# Nanobody recognition of an archaeal uL15/eL18 domain protein

The surface covered by this nanobody combined helices, short strands and a loop near the target's C-terminus, with hydrophobic side chains lying among charged ones. The target was the large ribosomal subunit protein uL15/eL18 domain-containing protein of Candidatus Pacearchaeota. None of the binders described here was made or assayed; their structures and binding effects were all computed.

Target sequence: MNKVKIERKLRRKTDPSLVSTIITSKKNPAWIKISHIISGPRRRKIALNLDEISAQCKDGESVLVPGKVLGTGNLDKKLKIVALHFSESAREKLKKSKIEMLHIDEEMKKNPHAKDIKILTERK

Starting nanobody: QVQLVESGGGLVQAGGSLRLSCAASERTLSIYTMGWFRQAPGKEREFVAAIDLILGRTDYADSVKGRFTISRDNNKNTISLQMNSLKPEDTAVYYCAASSWLQPRRRESDYDHWGQGTQVTVSS

Structure prediction before any mutation:
């Protein structure tokens, strides 16, 4: 999808924060795949609970959910979790467990080459 | 389910060449890196080479650098391993693997999908 088509899709979205994230990520080759996911319909279908994340990860990993993180279950592993949105219950549990939470924008600034990131999109 | 199918194994004289191929059965949002591992009789499975499917970044085990080349064809969901200057020590079953990590990984535990393996035998 070329740059002009992506910009036309963004004009139909109502969330300025999401639009900014999409535009910034599409300008970065290492992040272009994430940009395509969050600009399309799959973004709204990607929602993972803490126990689903825990089942797919190991201690010390950085993981990216290109969608929502929800609060069902527990996460007892030391992770860094990157996402577009964290539910209040997820935020509270992760904060209590001292697990680092980042928005995709924050991670892109700190990690422009997308190194050492694992992408989670499916329930397991 | 993603299935990985290797081909191209066989018997070759030392100093010769082989080209392995691995095809993934479907495109998915869960595969961003593919690679090769090998297991010689009586030894643990070891990393050979990997490539990310986004930028084409590669990583090679020291023992194969300069002799082996990994490449990708995203249109066919296929990677290849060109093996030149083969030595008897390269004799092993070669396994294709796929991962949700955005860049090459060396640990077999970082790979979620595995092929059945293809035998490579290098005679002196």
């Amino acid at each position: 999808m070329n740059k002009v088509k992506i910009e036309r899709k963004l004009r139909r979205k109502t969330d300025p924060s999401l639009v900014s994230t999409i535009i910034t990520s599409k300008k970065n080759p290492a992040w272009i795949k994430i940009s395509h996911i969050i600009s399309g319909p799959r973004r709204r279908k990607i929602a993972l609970n803490l126990d689903e994340i825990s089942a797919q990860c190991k201690d010390g990993e950085s993981v990216l959910v290109p969608g929502k993180v929800l609060g069902t279950g527990n996460l007892d592993k030391k992770l860094k979790i990157v996402a577009l949105h964290f539910s209040e219950s997820a935020r509270e549990k992760l904060k209590k467990s001292k697990i680092e939470m980042l928005h995709i924008d924050e991670e892109m600034k700190k990690n422009p080459h997308a190194k050492d990131i694992k992408i989670l999109t499916e329930r397991k | 389910q993603v299935q990985l199918v290797e081909s191209g194994g066989g018997l070759v004289q030392a100093g010769g060449s082989l080209r392995l191929s691995c095809a993934a059965s479907e495109r998915t949002l869960s595969i961003y890196t593919m690679g090769w591992f090998r297991q010689a009789p009586g030894k643990e499975r070891e990393f050979v080479a990997a490539i990310d499917l986004i930028l084409g970044r590669t990583d090679y085990a020291d023992s194969v650098k300069g002799r082996f080349t990994i490449s990708r064809d995203n249109n066919k969901n296929t990677i290849s391993l060109q093996m030149n200057s083969l030595k008897p020590e390269d004799t092993a079953v070669y396994y294709c693997a796929a991962s949700s990590w955005l860049q090459p990984r060396r640990r077999e535990s970082d790979y979620d999908h595995w092929g059945q393996g293809t035998q490579v035998t290098v005679s002196s």

Numbering runs sequentially along each chain and follows no antibody scheme. All mutations were in the binder, whose three binding loops are called CDR1, CDR2 and CDR3. Each mutant was built from and compared with the reference, the best design up to that point.

## 1. Mutations at 30, 32, 103 and 109

Ser30 to Thr, Tyr32 to Arg, Gln103 to Ile and Ser109 to Asp were together predicted to be highly detrimental to binding. The mutant could not be placed reliably on the target. In CDR1, Tyr32 had rested on target Lys33 and Ile119, while in CDR3, Gln103 had hydrogen-bonded to target Asp116. Arginine beside a lysine may have been unfavorable, but no single mutation could be blamed.

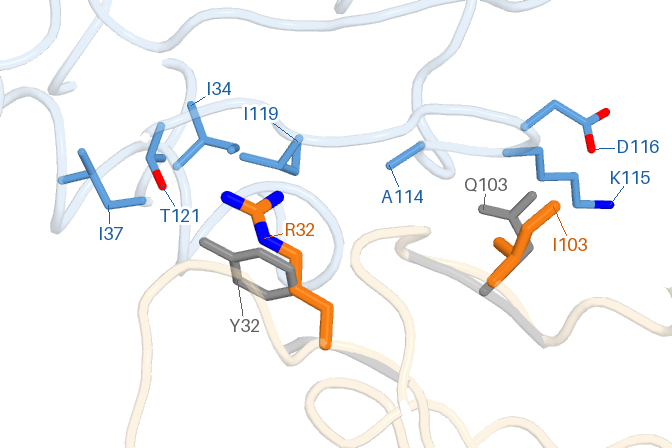
Tyr32 to Arg and Gln103 to Ile, laid onto the earlier design's pose near target Ile119 and Asp116, with old side chains gray, new ones orange and target residues blue. Throughout, dashed lines are the polar contacts of just the one model drawn; a bond that most other predictions lack is treated as absent in the text.

## 2. Mutation at 101

The predicted effect of Trp101 to Pro on binding was a large reduction. The CDR3 tryptophan had lain against target Glu61, Asp116, Ile117 and Lys118, and the mutant had no dependable bound structure. Proline removes that broad ring and constrains the backbone, probably disturbing the neighboring main-chain hydrogen bonds to the target.

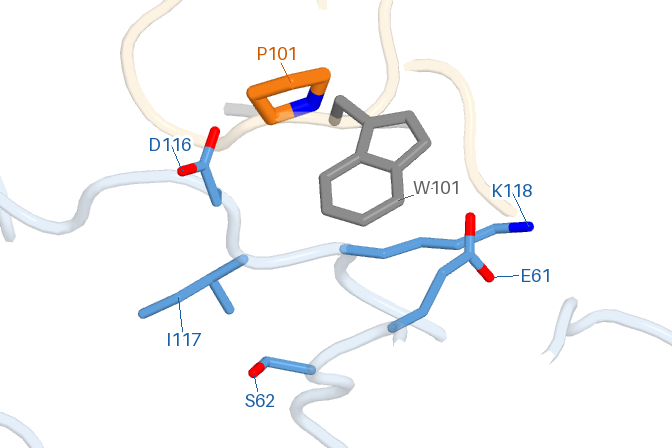
Trp101 to Pro, with target Glu61 and Asp116 to Lys118.

## 3. Mutations at 30, 100, 103 and 109

Ser30 to Thr, Ser100 to Leu, Gln103 to Arg and Ser109 to Asp were jointly predicted to be strongly affinity-reducing. No binding geometry could be trusted. In the reference, Ser100 had paired its backbone with target Ile119, and Ser109 had made a backbone hydrogen bond to target Lys58. The mutations at 30 and 109 were shared with mutant 1, making them suspects, although neither was examined alone.

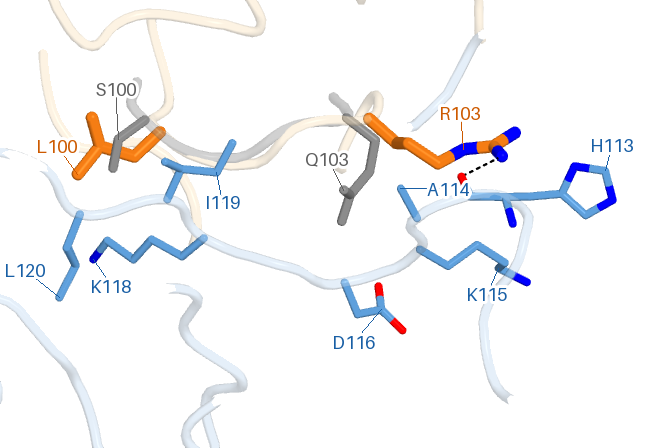
Gln103 to Arg and Ser100 to Leu, with target Lys115, Asp116 and Ile119.

## 4. Mutation at 54

Ile54 to Met was likely, by prediction, to be very harmful to binding. This CDR2 isoleucine had packed against Lys33 in a target helix, and the methionine mutant yielded no credible complex. A longer, more flexible chain may have fitted poorly where a compact, branched one had sat.

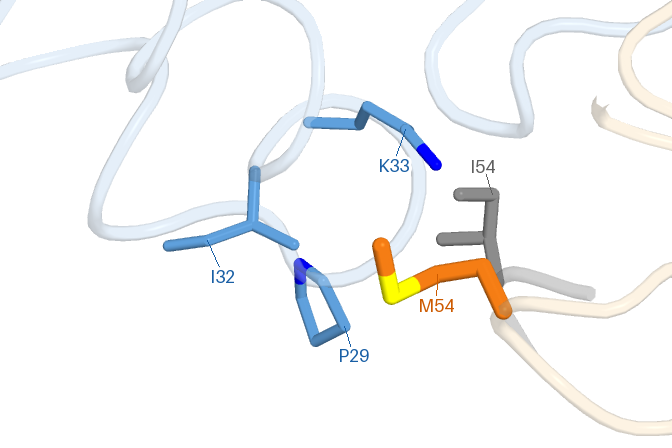
Ile54 to Met, with target Pro29, Ile32 and Lys33.

## 5. Mutation at 103

The computed effect of Gln103 to Tyr was an improvement in binding, and the mutant became the reference. Tyrosine gave up glutamine's contacts with target Asp116, including the hydrogen bonds, but kept the packing on target Lys115. Binder Leu102 now also reached target Ala114. Closer nonpolar packing may have outweighed the lost bonds, which often contribute little when water can replace them.

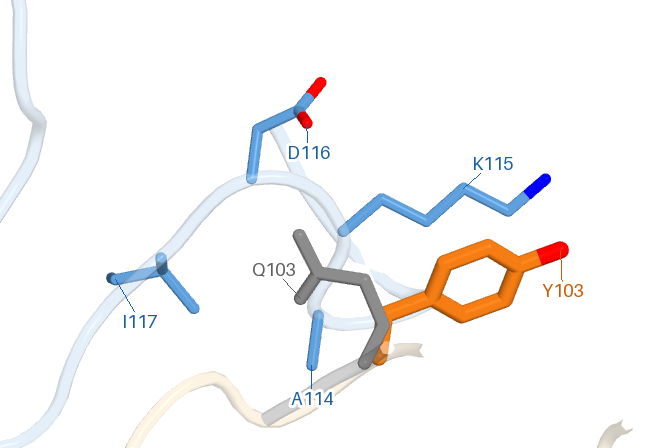
Gln103 to Tyr, with target Ala114, Lys115 and Asp116.

## 6. Mutation at 102

Leu102 to Thr was modelled as affinity-enhancing and was carried forward. Threonine retained the packing on target Ile117 and Ile119 and the main-chain pairing with Ile117. It exchanged packing on target Ala114 for hydrogen bonds to the backbone of Ala114 and Ile117. Threonine branches at the beta carbon and favors extended backbones, which may have suited this strand-like pairing.

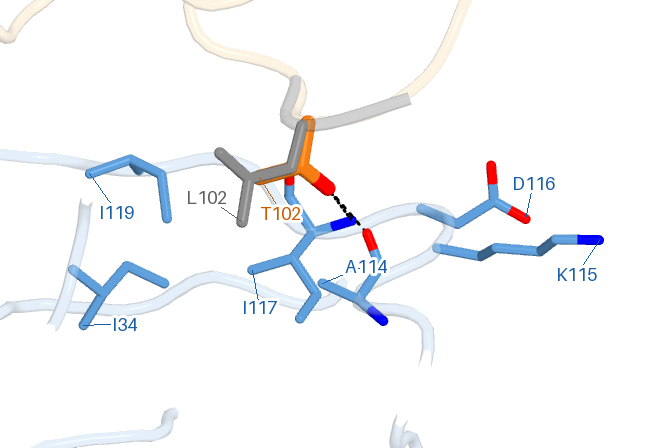
Leu102 to Thr, with target Ala114, Ile117 and Ile119.

## 7. Mutation at 54

Ile54 to Thr was expected to benefit binding, and it entered the reference. Both residues packed on target Ala30 and Lys33, while binder Ser109 lost its backbone hydrogen bond to target Lys58. These contacts did not explain the gain, though threonine preserved the branched shape that methionine lacked.

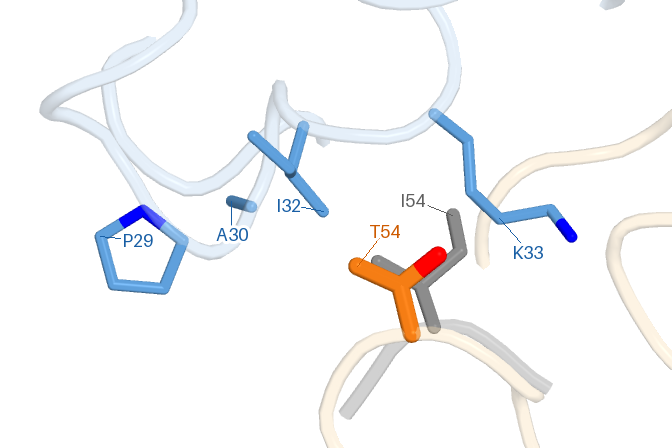
Ile54 to Thr, with target Ala30 and Lys33.

## 8. Mutation at 57

The predicted effect of Arg57 to Lys was a reduction in binding. The CDR2 arginine had hydrogen-bonded to the backbone of target His113, whereas lysine found no lasting partner. Binder Asp110 also lost a salt bridge to target Lys58. With the charge conserved, the loss suggested that the reach and geometry of the guanidinium group mattered.

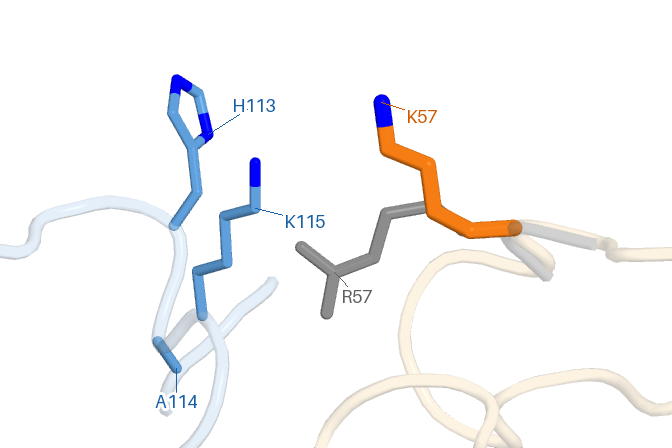
Arg57 to Lys, with target His113 to Lys115.

## 9. Mutation at 54

Thr54 to Asp was computed to be strongly affinity-reducing. Aspartate still touched target Lys33 but formed no salt bridge with it, and the packing on target Ala30 disappeared. Backbone hydrogen bonds gained by binder Ile31 and Ser109 did not compensate. A carboxylate was probably costly to strip of water at a site suited to uncharged, branched side chains.

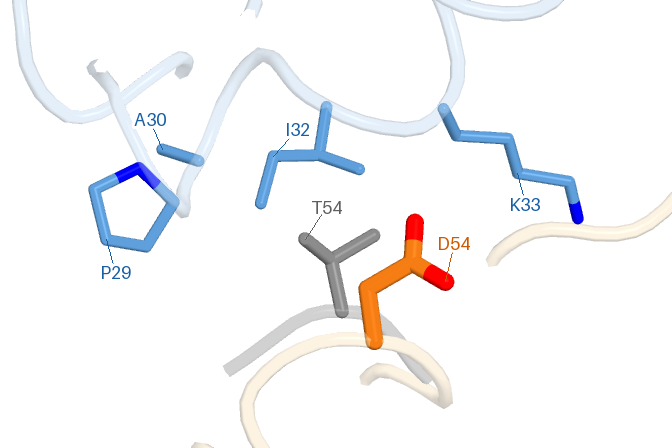
Thr54 to Asp, with target Ala30 and Lys33.

## 10. Mutation at 101

Trp101 to Tyr was predicted to be neutral for binding, and tryptophan was kept. Tyrosine covered the same target residues and added a hydrogen bond to Glu61, with no evident net benefit. Taken with the proline mutant, this suggested that either aromatic ring could serve here.

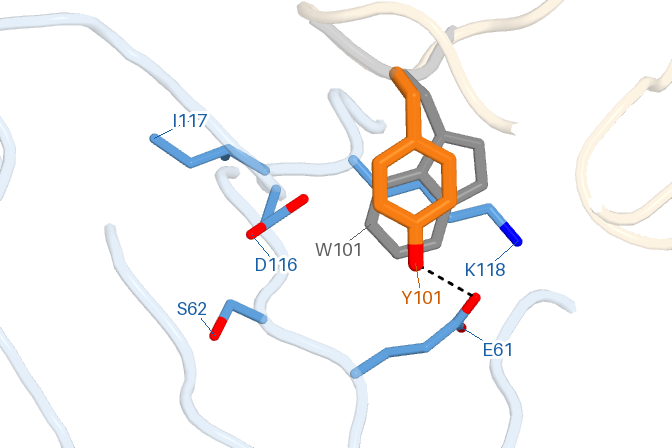
Trp101 to Tyr, with target Glu61 and Asp116 to Lys118.

## 11. Mutation at 102

The modelled effect of Thr102 to Leu on binding was neutral, so threonine stayed. Leucine restored packing on target Ala114 in place of threonine's extra hydrogen bonds, and the main-chain pairing with target Ile117 persisted. The advantage seen in mutant 6 was thus not reproduced with Thr54 present, suggesting that it was modest or depended on context.

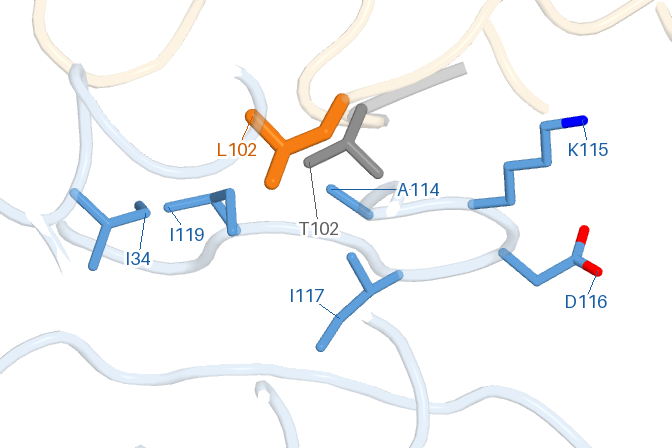
Thr102 to Leu, with target Ala114, Ile117 and Ile119.

## 12. Mutation at 31

Ile31 to Tyr was predicted to be affinity-reducing. Both side chains only grazed target Lys33, but binder Leu29 lost its packing on target Ile37 and Thr121. The damage appeared indirect, perhaps because the bulky ring shifted CDR1.

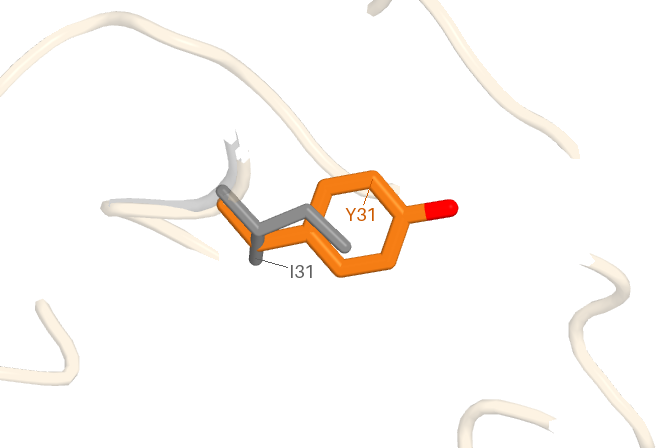
Ile31 to Tyr, with no target residue close enough to be drawn.

## 13. Mutations at 30, 32, 100 and 102

Ser30 to Glu, Tyr32 to Phe, Ser100 to Arg and Thr102 to Val were together expected to benefit binding, and all four joined the reference.

Phe32 kept tyrosine's contacts and also reached target Ile34 and Ile37, as might be expected of a ring without a hydroxyl among hydrophobic neighbors. Arg100 preserved the backbone pairing with target Ile119, hydrogen-bonded to target Gln56 and packed on target Lys118. Val102 replaced threonine's extra hydrogen bonds with packing on target Ala114.

The gain came despite like charges: Glu30 lay near target Glu122, and Arg100 near target Lys118 and Lys124. Binder Asp110 also lost its salt bridge to target Lys58. No one mutation could be credited.

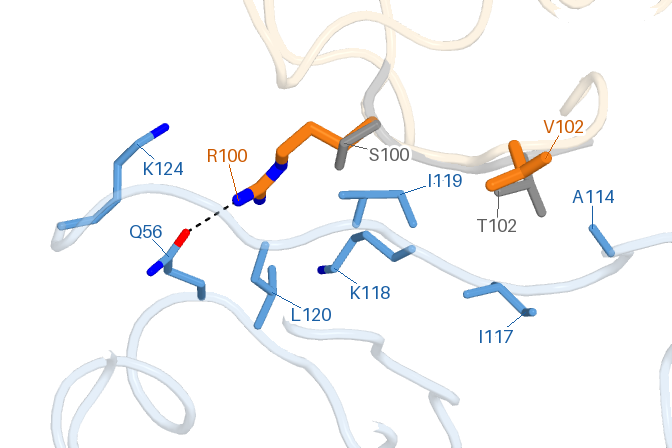
Thr102 to Val and Ser100 to Arg, with target Gln56, Ala114 and Ile117 to Ile119.

## 14. Mutations at 29, 30, 55 and 103

The combined effect of Leu29 to Asp, Glu30 to Tyr, Leu55 to Phe and Tyr103 to Gln was a predicted reduction in binding. Asp29 formed a salt bridge with target Arg42, while Tyr30 took over leucine's packing on target Ile37, Arg42 and Thr121. Phe55 covered target Pro29 and Ala30 as leucine had. Gln103 regained a hydrogen bond to the backbone of target Asp116, and Val102 lost contact with target Ala114, largely reversing mutant 5. That reversal or the loss of Leu29 may have contributed, but the effects were inseparable.

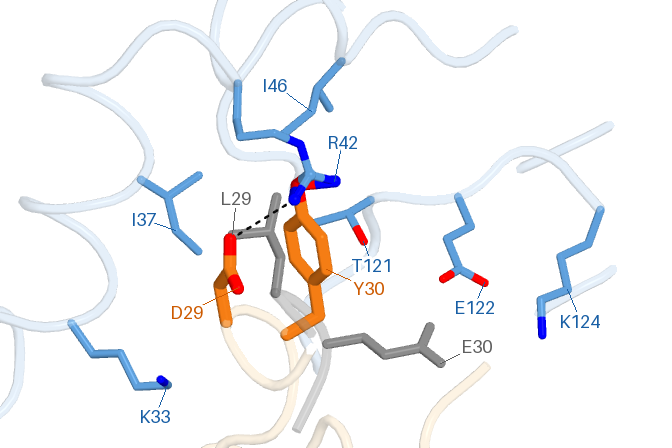
Glu30 to Tyr and Leu29 to Asp, with target Ile37, Arg42 and Thr121.

## 15. Mutation at 32

Phe32 to Asp was modelled as severely affinity-reducing. Aspartate kept contact with target Lys33 but lost Ile34, Ile37 and Ile119, and binder Thr54 came away from the target helix. A new backbone hydrogen bond from binder Leu29 to target Lys33 did not offset this. The isoleucine cluster apparently needed a large nonpolar partner.

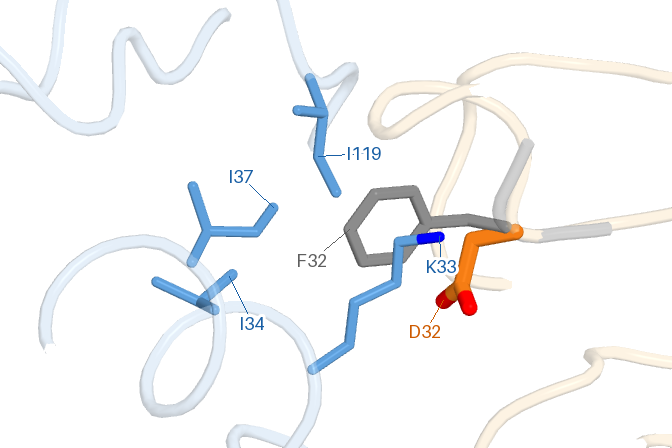
Phe32 to Asp, with target Lys33, Ile34, Ile37 and Ile119.

## 16. Mutation at 103

Tyr103 to Arg was likely, by computation, to be neutral for binding, and tyrosine remained. Arginine also packed on target Lys115, presumably through its aliphatic stem, although Val102 lost contact with target Ala114. That contact was therefore apparently dispensable, and Arg103 alone seemed an unlikely explanation for mutant 3.

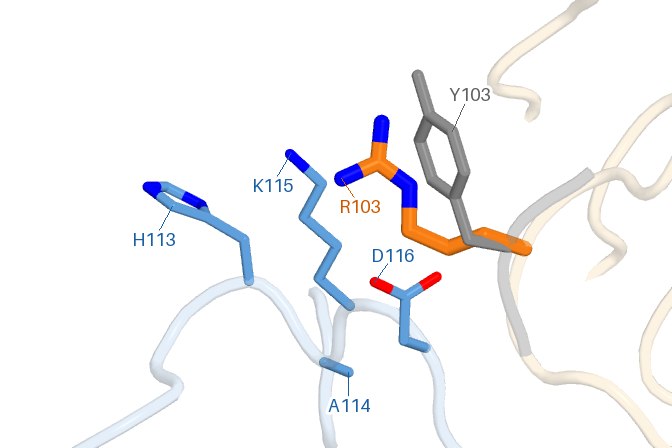
Tyr103 to Arg, with target Lys115 and Asp116.

## 17. Mutations at 29, 30, 54 and 100

The predicted effect of Leu29 to Ser, Glu30 to Ser, Thr54 to Ile and Arg100 to Ser was a large reduction in binding. Ser29 hydrogen-bonded to target Arg42 but gave up leucine's packing, and Phe32 lost target Ile37. Ser100 kept the backbone pairing but no longer reached target Gln56 or Lys118. Ser30 made only marginal contact, and Ile54 packed as threonine had. Lost packing around target Ile37 was a plausible cause, though not an isolated one.

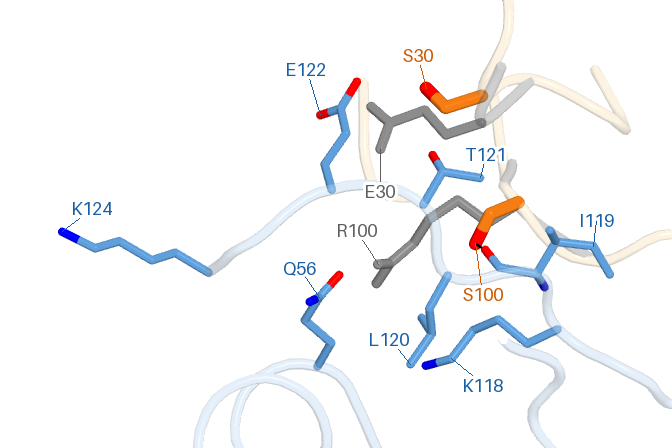
Arg100 to Ser and Glu30 to Ser, with target Gln56, Lys118 and Glu122.

## What the target asked of a binder

Mutant 13 was the best design overall, with a confidently modelled interface and far better predicted binding than the start. It carried Glu30, Phe32, Thr54, Arg100, Val102 and Tyr103.

Final nanobody: QVQLVESGGGLVQAGGSLRLSCAASERTLEIFTMGWFRQAPGKEREFVAAIDLTLGRTDYADSVKGRFTISRDNNKNTISLQMNSLKPEDTAVYYCAASRWVYPRRRESDYDHWGQGTQVTVSS

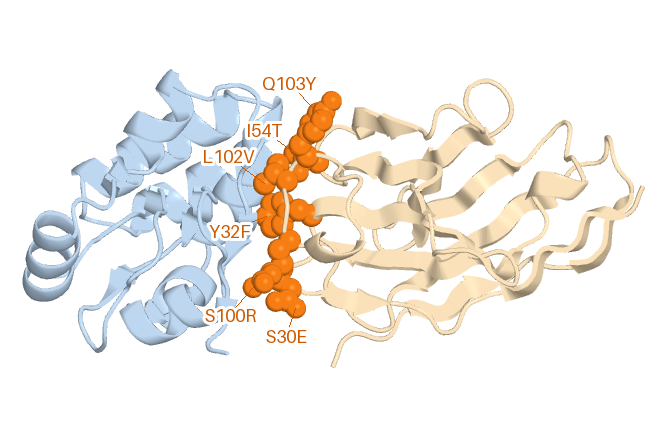
The final complex, with the target pale blue, the binder pale orange and side chains that differ from the start as orange spheres.

The predictions favored an interface built on backbone pairing and nonpolar packing. Binder positions 100 and 102 paired with target Ile119 and Ile117, with an aromatic residue at 101 between them. Valine, threonine or leucine suited 102, and tyrosine or arginine served at 103 against target Lys115. Arg100 belonged to the best combination, although its own contribution was unresolved.

In CDR1, the models favored an aromatic ring at 32 against the target's isoleucine cluster and Ile31 over tyrosine; both mutants that replaced Leu29 fared worse, albeit alongside other mutations. In CDR2, they favored compact, uncharged threonine at 54 and arginine at 57 for the backbone of target His113.

The predictions argued against proline at 101, methionine at 54, lysine at 57, and aspartate at 32 or 54, where the nearby target Lys33 offered no salt bridge. They gave little reason to trade established packing for an extra polar contact.